Scientist: How does an antibody grip helices that mix acidic side chains, hydrophobic patches and exposed backbone? That is the problem posed by this site on an archaeal protein, the Nitrosopumilus output domain-containing protein.

The target is: MVENKGIPSSQELVAIAIEDALNEMGDPTLEIVSNRLFQEYRCSLLDCADHPDYLANVLKEIFGYAHIAIVEKIRNNLGEFAYEEPVEEFVRVLSK

The starting Fv is: VH: QVQLVQSGAEVKKPGASVKVSCKAFGYTFTDSFIHWVRQAPGQGLEWVGWIDPKSGKTNYAQKFQGRVTMTRDTSISTAYMELSRLRSDDTAVYYCARYLLYMMAYDIWGQGTMVTVSS VL: DIQMTQSPSSVSASVGDRVTIACRASESIVNNLNWYQQRPGKAPQLLIYAADFLHSGVPSRFSGSGSGTDFTLTINSLQPEDFATYYCQQGKMGNSTFGGGTKLEIK

Colleague: Every effect on binding here, like every structure, is computed rather than measured. Numbering runs sequentially along each chain. Binder residues carry VH or VL, and all others belong to the target.

Scientist: Describe the binding consequence of the VH Y102L/VL K92H variant.

Colleague: Decline, and the predicted drop is large. In the starting design, VH Tyr102 makes a backbone-to-backbone hydrogen bond with Ile62 and rests against Gly64, while VL Lys92 bonds to the Glu24 backbone and contacts Met25. The variant cannot be placed reliably, and neither substitution can be blamed alone.

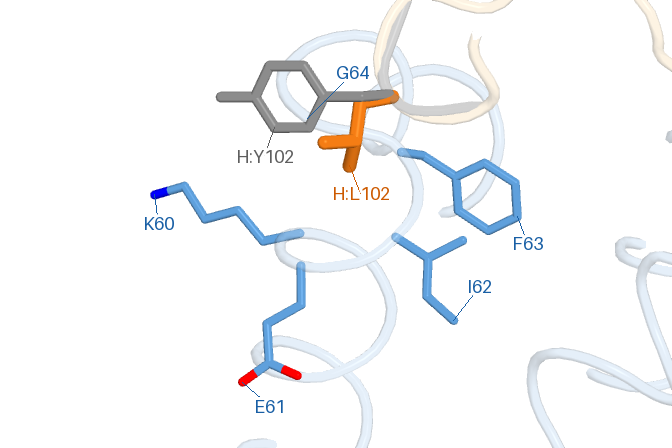
VH Y102L overlaid on the starting pose near Ile62 and Gly64, with the old side chain gray, the new one orange and target residues blue. These views use one predicted model apiece and draw its polar contacts as dashes; some don't hold up in repeat predictions, and the text doesn't count them.

Scientist: If the binder carried VL F53H, would its binding get stronger?

Colleague: Yes, it is predicted to get much stronger. Both rings lie against Tyr65 from CDR-L2, so the contacts don't explain the gain, though a smaller, more polar ring may suit that spot. This becomes the current lead.

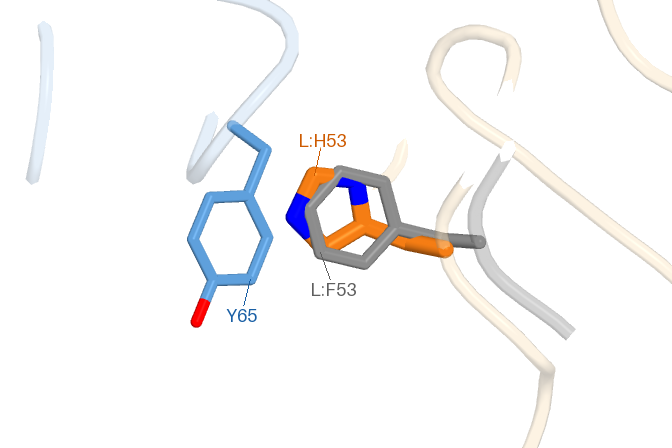
VL F53H beside target Tyr65.

Scientist: Does VL S28Q/N32F cost us anything in binding?

Colleague: Yes, much of the predicted binding is lost. In CDR-L1, VL Ser28 only grazes Lys73, and VL Asn32 brushes Met25 and Ala69. A phenyl ring might crowd that space, but with two changes and no dependable placement, that is conjecture.

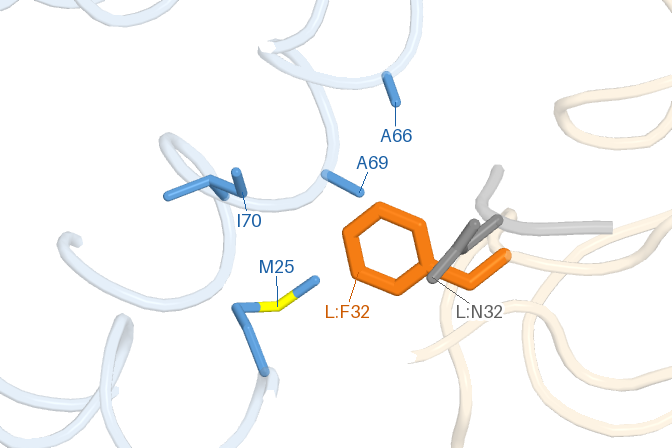
VL N32F with target Met25, Ala66, Ala69 and Ile70.

Scientist: Can you tell me whether VH Y102I damages the interface?

Colleague: Yes, binding is expected to suffer badly. In the current lead, this CDR-H3 tyrosine bonds through its backbone to Ile62 and Gly64. The variant has no trustworthy pose; perhaps beta-branched isoleucine disfavors the loop shape those bonds need.

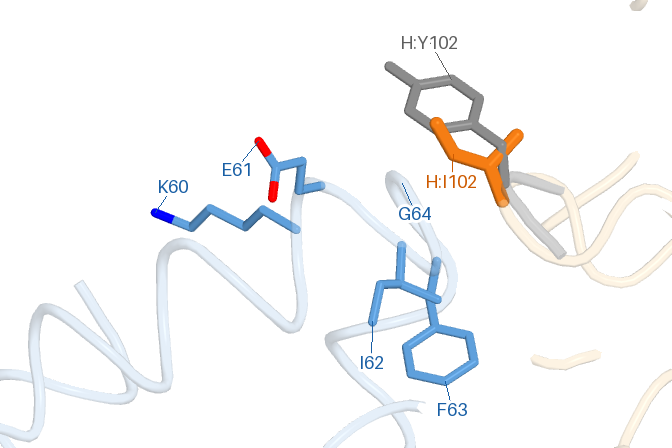
VH Y102I overlaid on the lead's pose, beside target Lys60 through Gly64.

Scientist: What does VH M104V do to binding?

Colleague: Decline, a steep one in the prediction. VH Met104 reaches from CDR-H3 into a hydrophobic patch of Met25, Phe63 and Ala66. Valine is probably too short to fill it, although the variant's placement is uncertain.

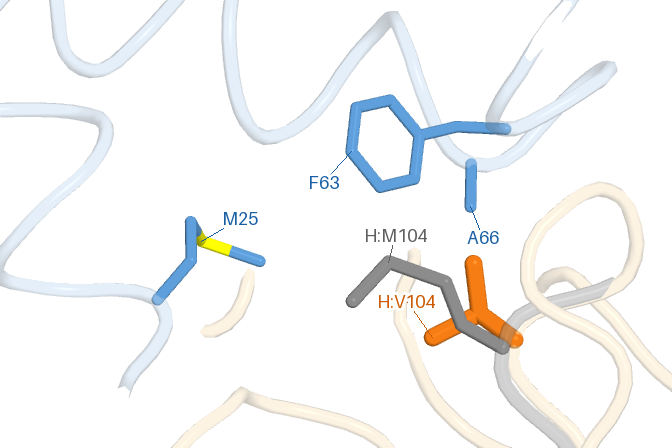
VH M104V overlaid on the lead's pose, with target Met25, Phe63 and Ala66.

Scientist: Would VH Y102Q make binding stronger?

Colleague: No, predicted binding stays about the same. Glutamine keeps the backbone bond to Ile62 but gives up the Gly64 contacts, suggesting that the ring is dispensable. The current lead keeps tyrosine.

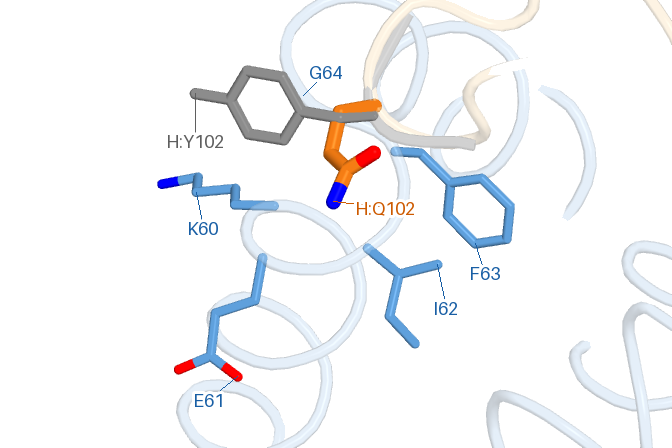
VH Y102Q beside target Ile62, Phe63 and Gly64.

Scientist: Is there any cost to VL Y49F?

Colleague: No cost; modelled binding holds. This framework position leans on Tyr65 with either ring, so the hydroxyl seems to add little. The substitution isn't carried forward.

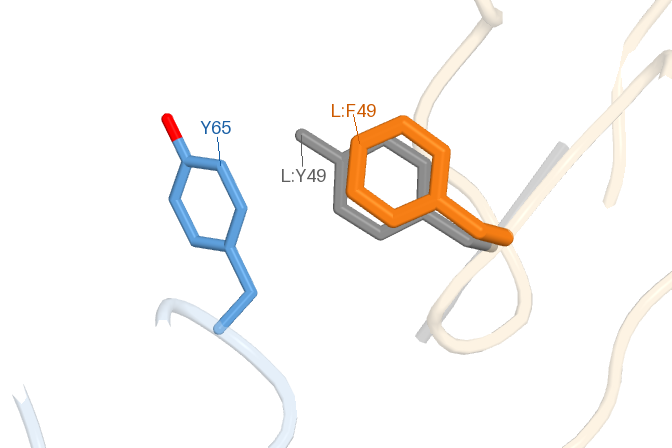
VL Y49F beside target Tyr65.

Scientist: Could you tell me whether VH L101T/M103L harms the interface?

Colleague: Yes, computed binding suffers greatly. In CDR-H3, VH Leu101 sits against Ile62, while VH Met103 skims Phe63 and Ala66. Threonine may offer too little hydrophobic surface, but no clear pose emerges and the two effects can't be separated.

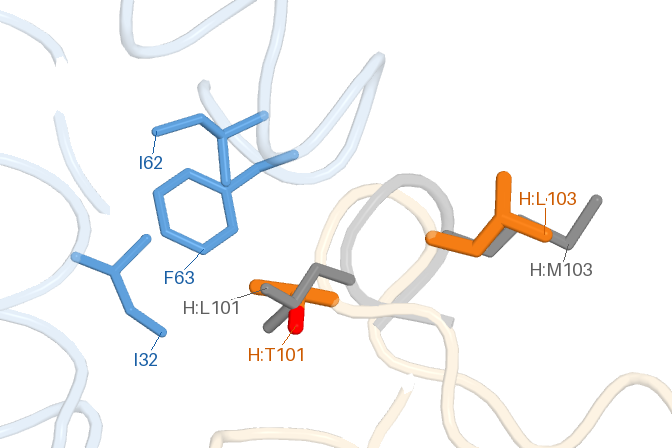
VH L101T/M103L overlaid on the lead's pose, with target Ile32, Ile62 and Phe63.

Scientist: Give me a verdict on VH Y102W/VL V30I.

Colleague: Decline, predicted to be large. Tryptophan keeps the Ile62 backbone bond but loses Gly64. In CDR-L1, VL Val30 meets Ile68, Ala69 and Glu72, whereas isoleucine misses Ile68. VL Tyr49 also leaves Tyr65, so the added bulk may shift how the binder sits.

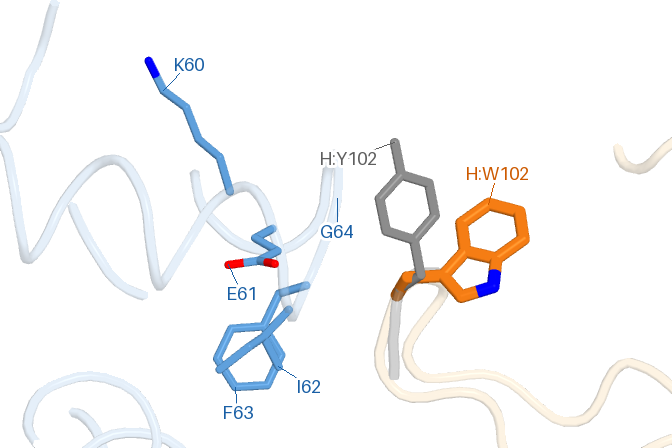
VH Y102W with target Lys60 through Gly64.

Scientist: If the binder carried VH D52Y, would it bind more strongly?

Colleague: Yes, that is the prediction. The CDR-H2 aspartate had no steady partner, while tyrosine covers Pro28 and Ile32, plausibly a better match for those nonpolar side chains. VH Lys57 gains a salt bridge to Asp27 and contact with Pro28, and VH Met104 reaches Ile70. Meanwhile, Met25 loses its packing with VL Lys92 and its backbone bond with VL Met93. This is now the current lead.

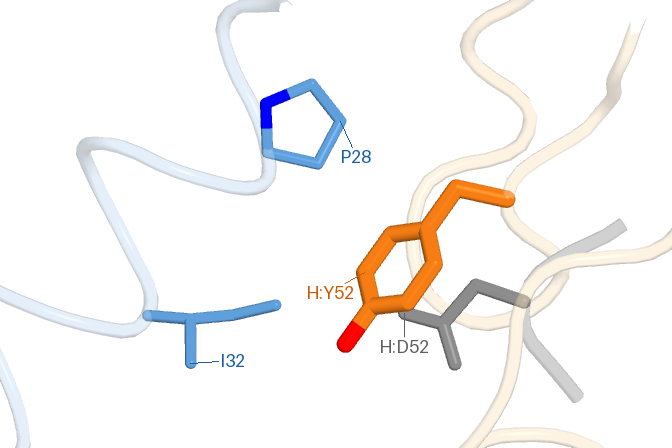
VH D52Y with target Pro28 and Ile32.

Scientist: Does VH Y52T/VL N31P cost us binding?

Colleague: Yes, the predicted loss is severe, and the pose is unresolved. Threonine removes the ring covering Pro28 and Ile32. Proline removes the side chain bonding to the Tyr65 backbone and may distort CDR-L1. Either could be responsible.

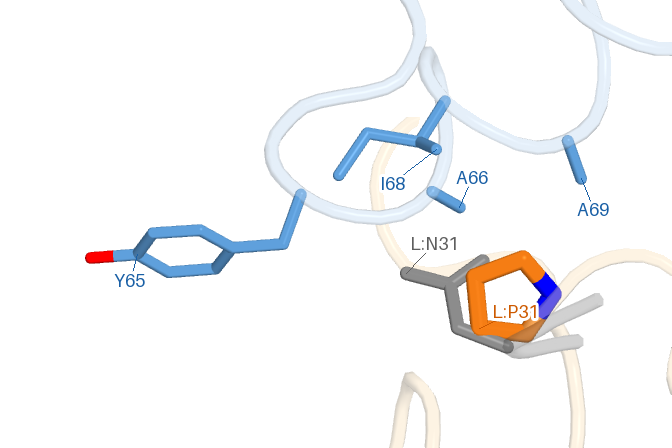
VL N31P overlaid on the lead's pose, with target Tyr65, Ala66, Ile68 and Ala69.

Scientist: Can you say whether VH Y102W alone damages the interface?

Colleague: Yes, binding is expected to suffer. The Ile62 backbone bond survives, but Gly64 packing goes. VH Met104 also loses Ile70, and VL Lys92 loses its packing and salt bridge with Glu24. The larger ring seems to disturb contacts beyond its own.

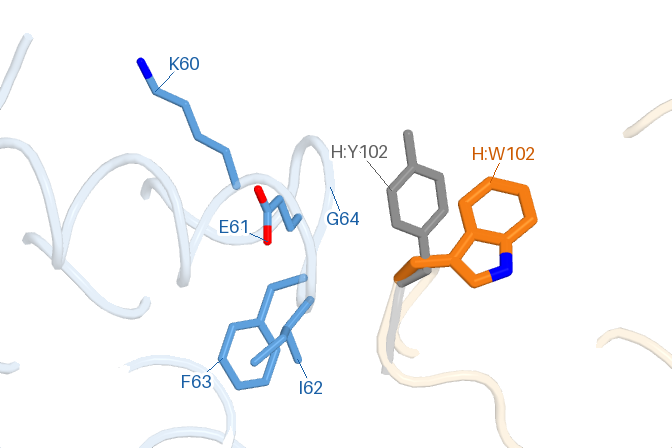
VH Y102W near target Ile62 and Gly64.

Scientist: Sum up VL N32L/G94N.

Colleague: Improvement, as predicted. VL Asn32 only brushed Ala69, whereas leucine nestles against Ala66 and Ala69. In CDR-L3, VL Gly94 had no steady contact in the lead, and asparagine bonds to the Glu24 backbone. VL Lys92 shifts its packing from Glu24 to Met25, and VH Met104 loses Ile70. Either the nonpolar fit or the new bond could help, and both substitutions enter the current lead.

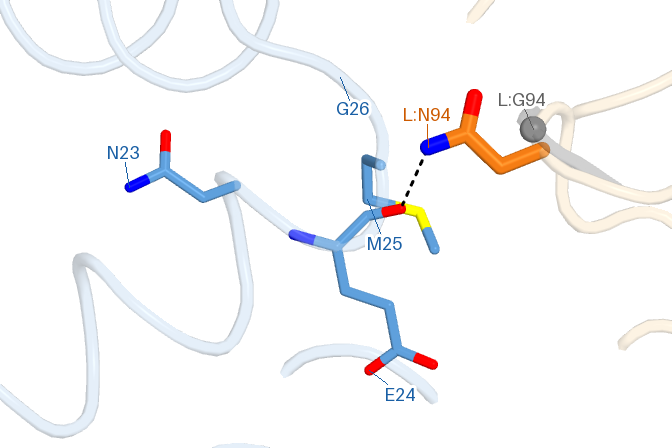
VL G94N beside target Asn23 through Gly26.

Scientist: Would binding get stronger with VH L101Y/VL L32V?

Colleague: No, it is predicted to weaken instead. Tyrosine keeps leucine's contacts with Ile62 and Phe63, reaches Ile32 and hydrogen-bonds to Thr29, while VL Asn94 gains a bond to the Met25 backbone. But valine scarcely reaches Ala66 and Ala69, VH Lys57 loses Pro28, VH Met104 loses Phe63, and VL Lys92 loses Met25. The lost packing may outweigh the gains.

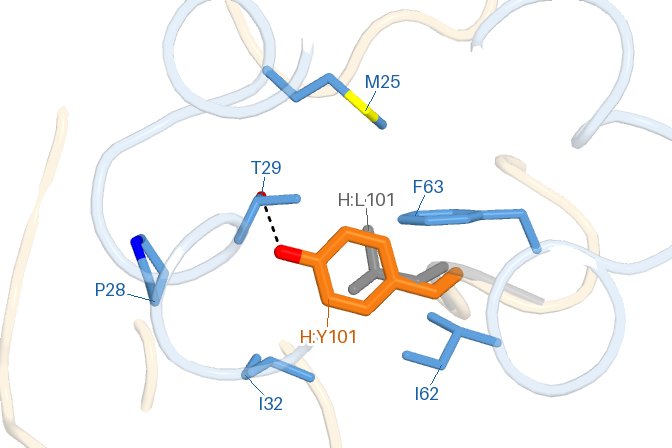
VH L101Y with target Thr29, Ile32, Ile62 and Phe63.

Scientist: Do we give up any binding with VL A50Y?

Colleague: Yes, a great deal in the prediction. This CDR-L2 alanine sits against Tyr65. Tyrosine contacts Gly64 through Ala66 and bonds to the Phe63 and Tyr65 backbones, yet VH Met104 loses Phe63, and VL Val30 and VL Asn31 lose Ile68. Its bulk may pry those neighbors away.

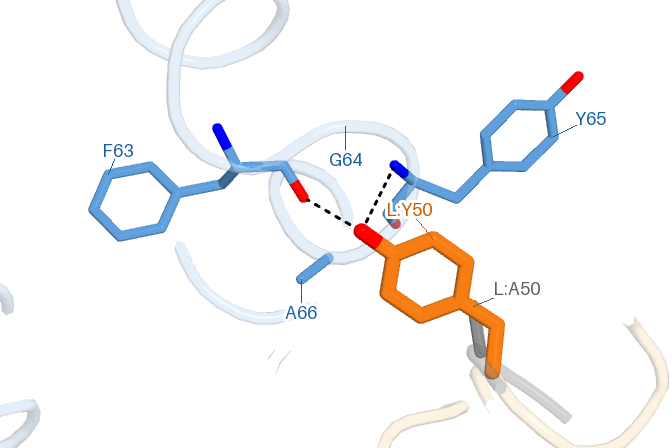
VL A50Y beside target Phe63 through Ala66.

Scientist: Would you be able to tell me whether VH F33Q damages the interface?

Colleague: Yes, modelled binding suffers. The CDR-H1 phenylalanine covers Pro28 and Ile32, and glutamine trades that for a bond to the Asp27 backbone. VH Trp50 moves from Pro28 to Asp27, VH Tyr52 loses Ile32, and VH Lys57 loses Pro28. The ring appears to hold this cluster together.

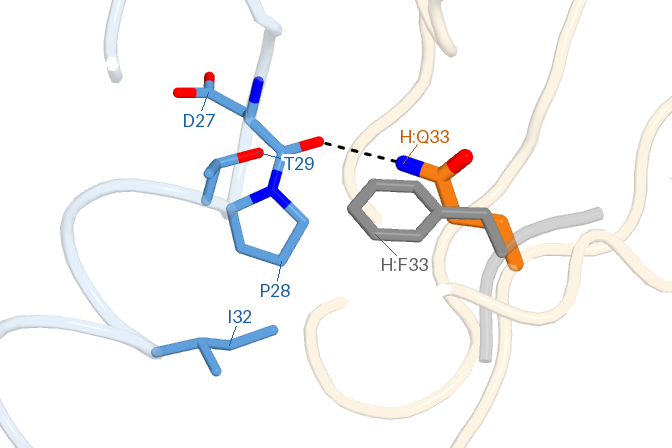
VH F33Q with target Asp27, Pro28, Thr29 and Ile32.

Scientist: Which design ranks highest overall?

Colleague: The one carrying VH D52Y and VL N32L/F53H/G94N. Its predicted binding is far better than the start's, and its interface is modelled with confidence.

Its sequence is: VH: QVQLVQSGAEVKKPGASVKVSCKAFGYTFTDSFIHWVRQAPGQGLEWVGWIYPKSGKTNYAQKFQGRVTMTRDTSISTAYMELSRLRSDDTAVYYCARYLLYMMAYDIWGQGTMVTVSS VL: DIQMTQSPSSVSASVGDRVTIACRASESIVNLLNWYQQRPGKAPQLLIYAADHLHSGVPSRFSGSGSGTDFTLTINSLQPEDFATYYCQQGKMNNSTFGGGTKLEIK

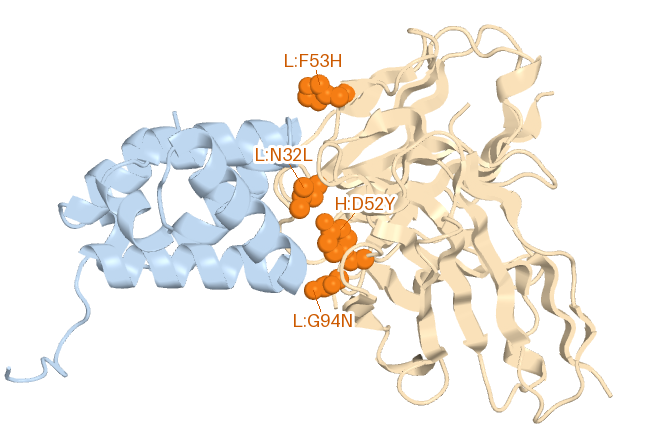
The final complex, with the target pale blue, the binder pale orange and side chains that differ from the start as orange spheres.

Scientist: So what does this target want from a binder?

Colleague: The predictions favor aromatic rings at VH 33, 50 and 52 around Pro28, leucine at VH 101 against Ile62 and Phe63, and a long, flexible methionine at VH 104 against Phe63 and Ala66. VH 102 bonds to the Ile62 backbone and accepts tyrosine or glutamine, while isoleucine and tryptophan fare worse.

Around Tyr65, they favor small alanine at VL 50, histidine at VL 53, and tyrosine or phenylalanine at VL 49. The top design also sets nonpolar VL Val30 and VL Leu32 against Ala69, offers VL Asn31 and VL Asn94 to exposed backbone, and pairs VL Lys92 with Glu24, though those positions only change in pairs. Avoid shortening the hydrophobic anchors, or adding bulk and hydrogen bonds at the expense of neighboring packing.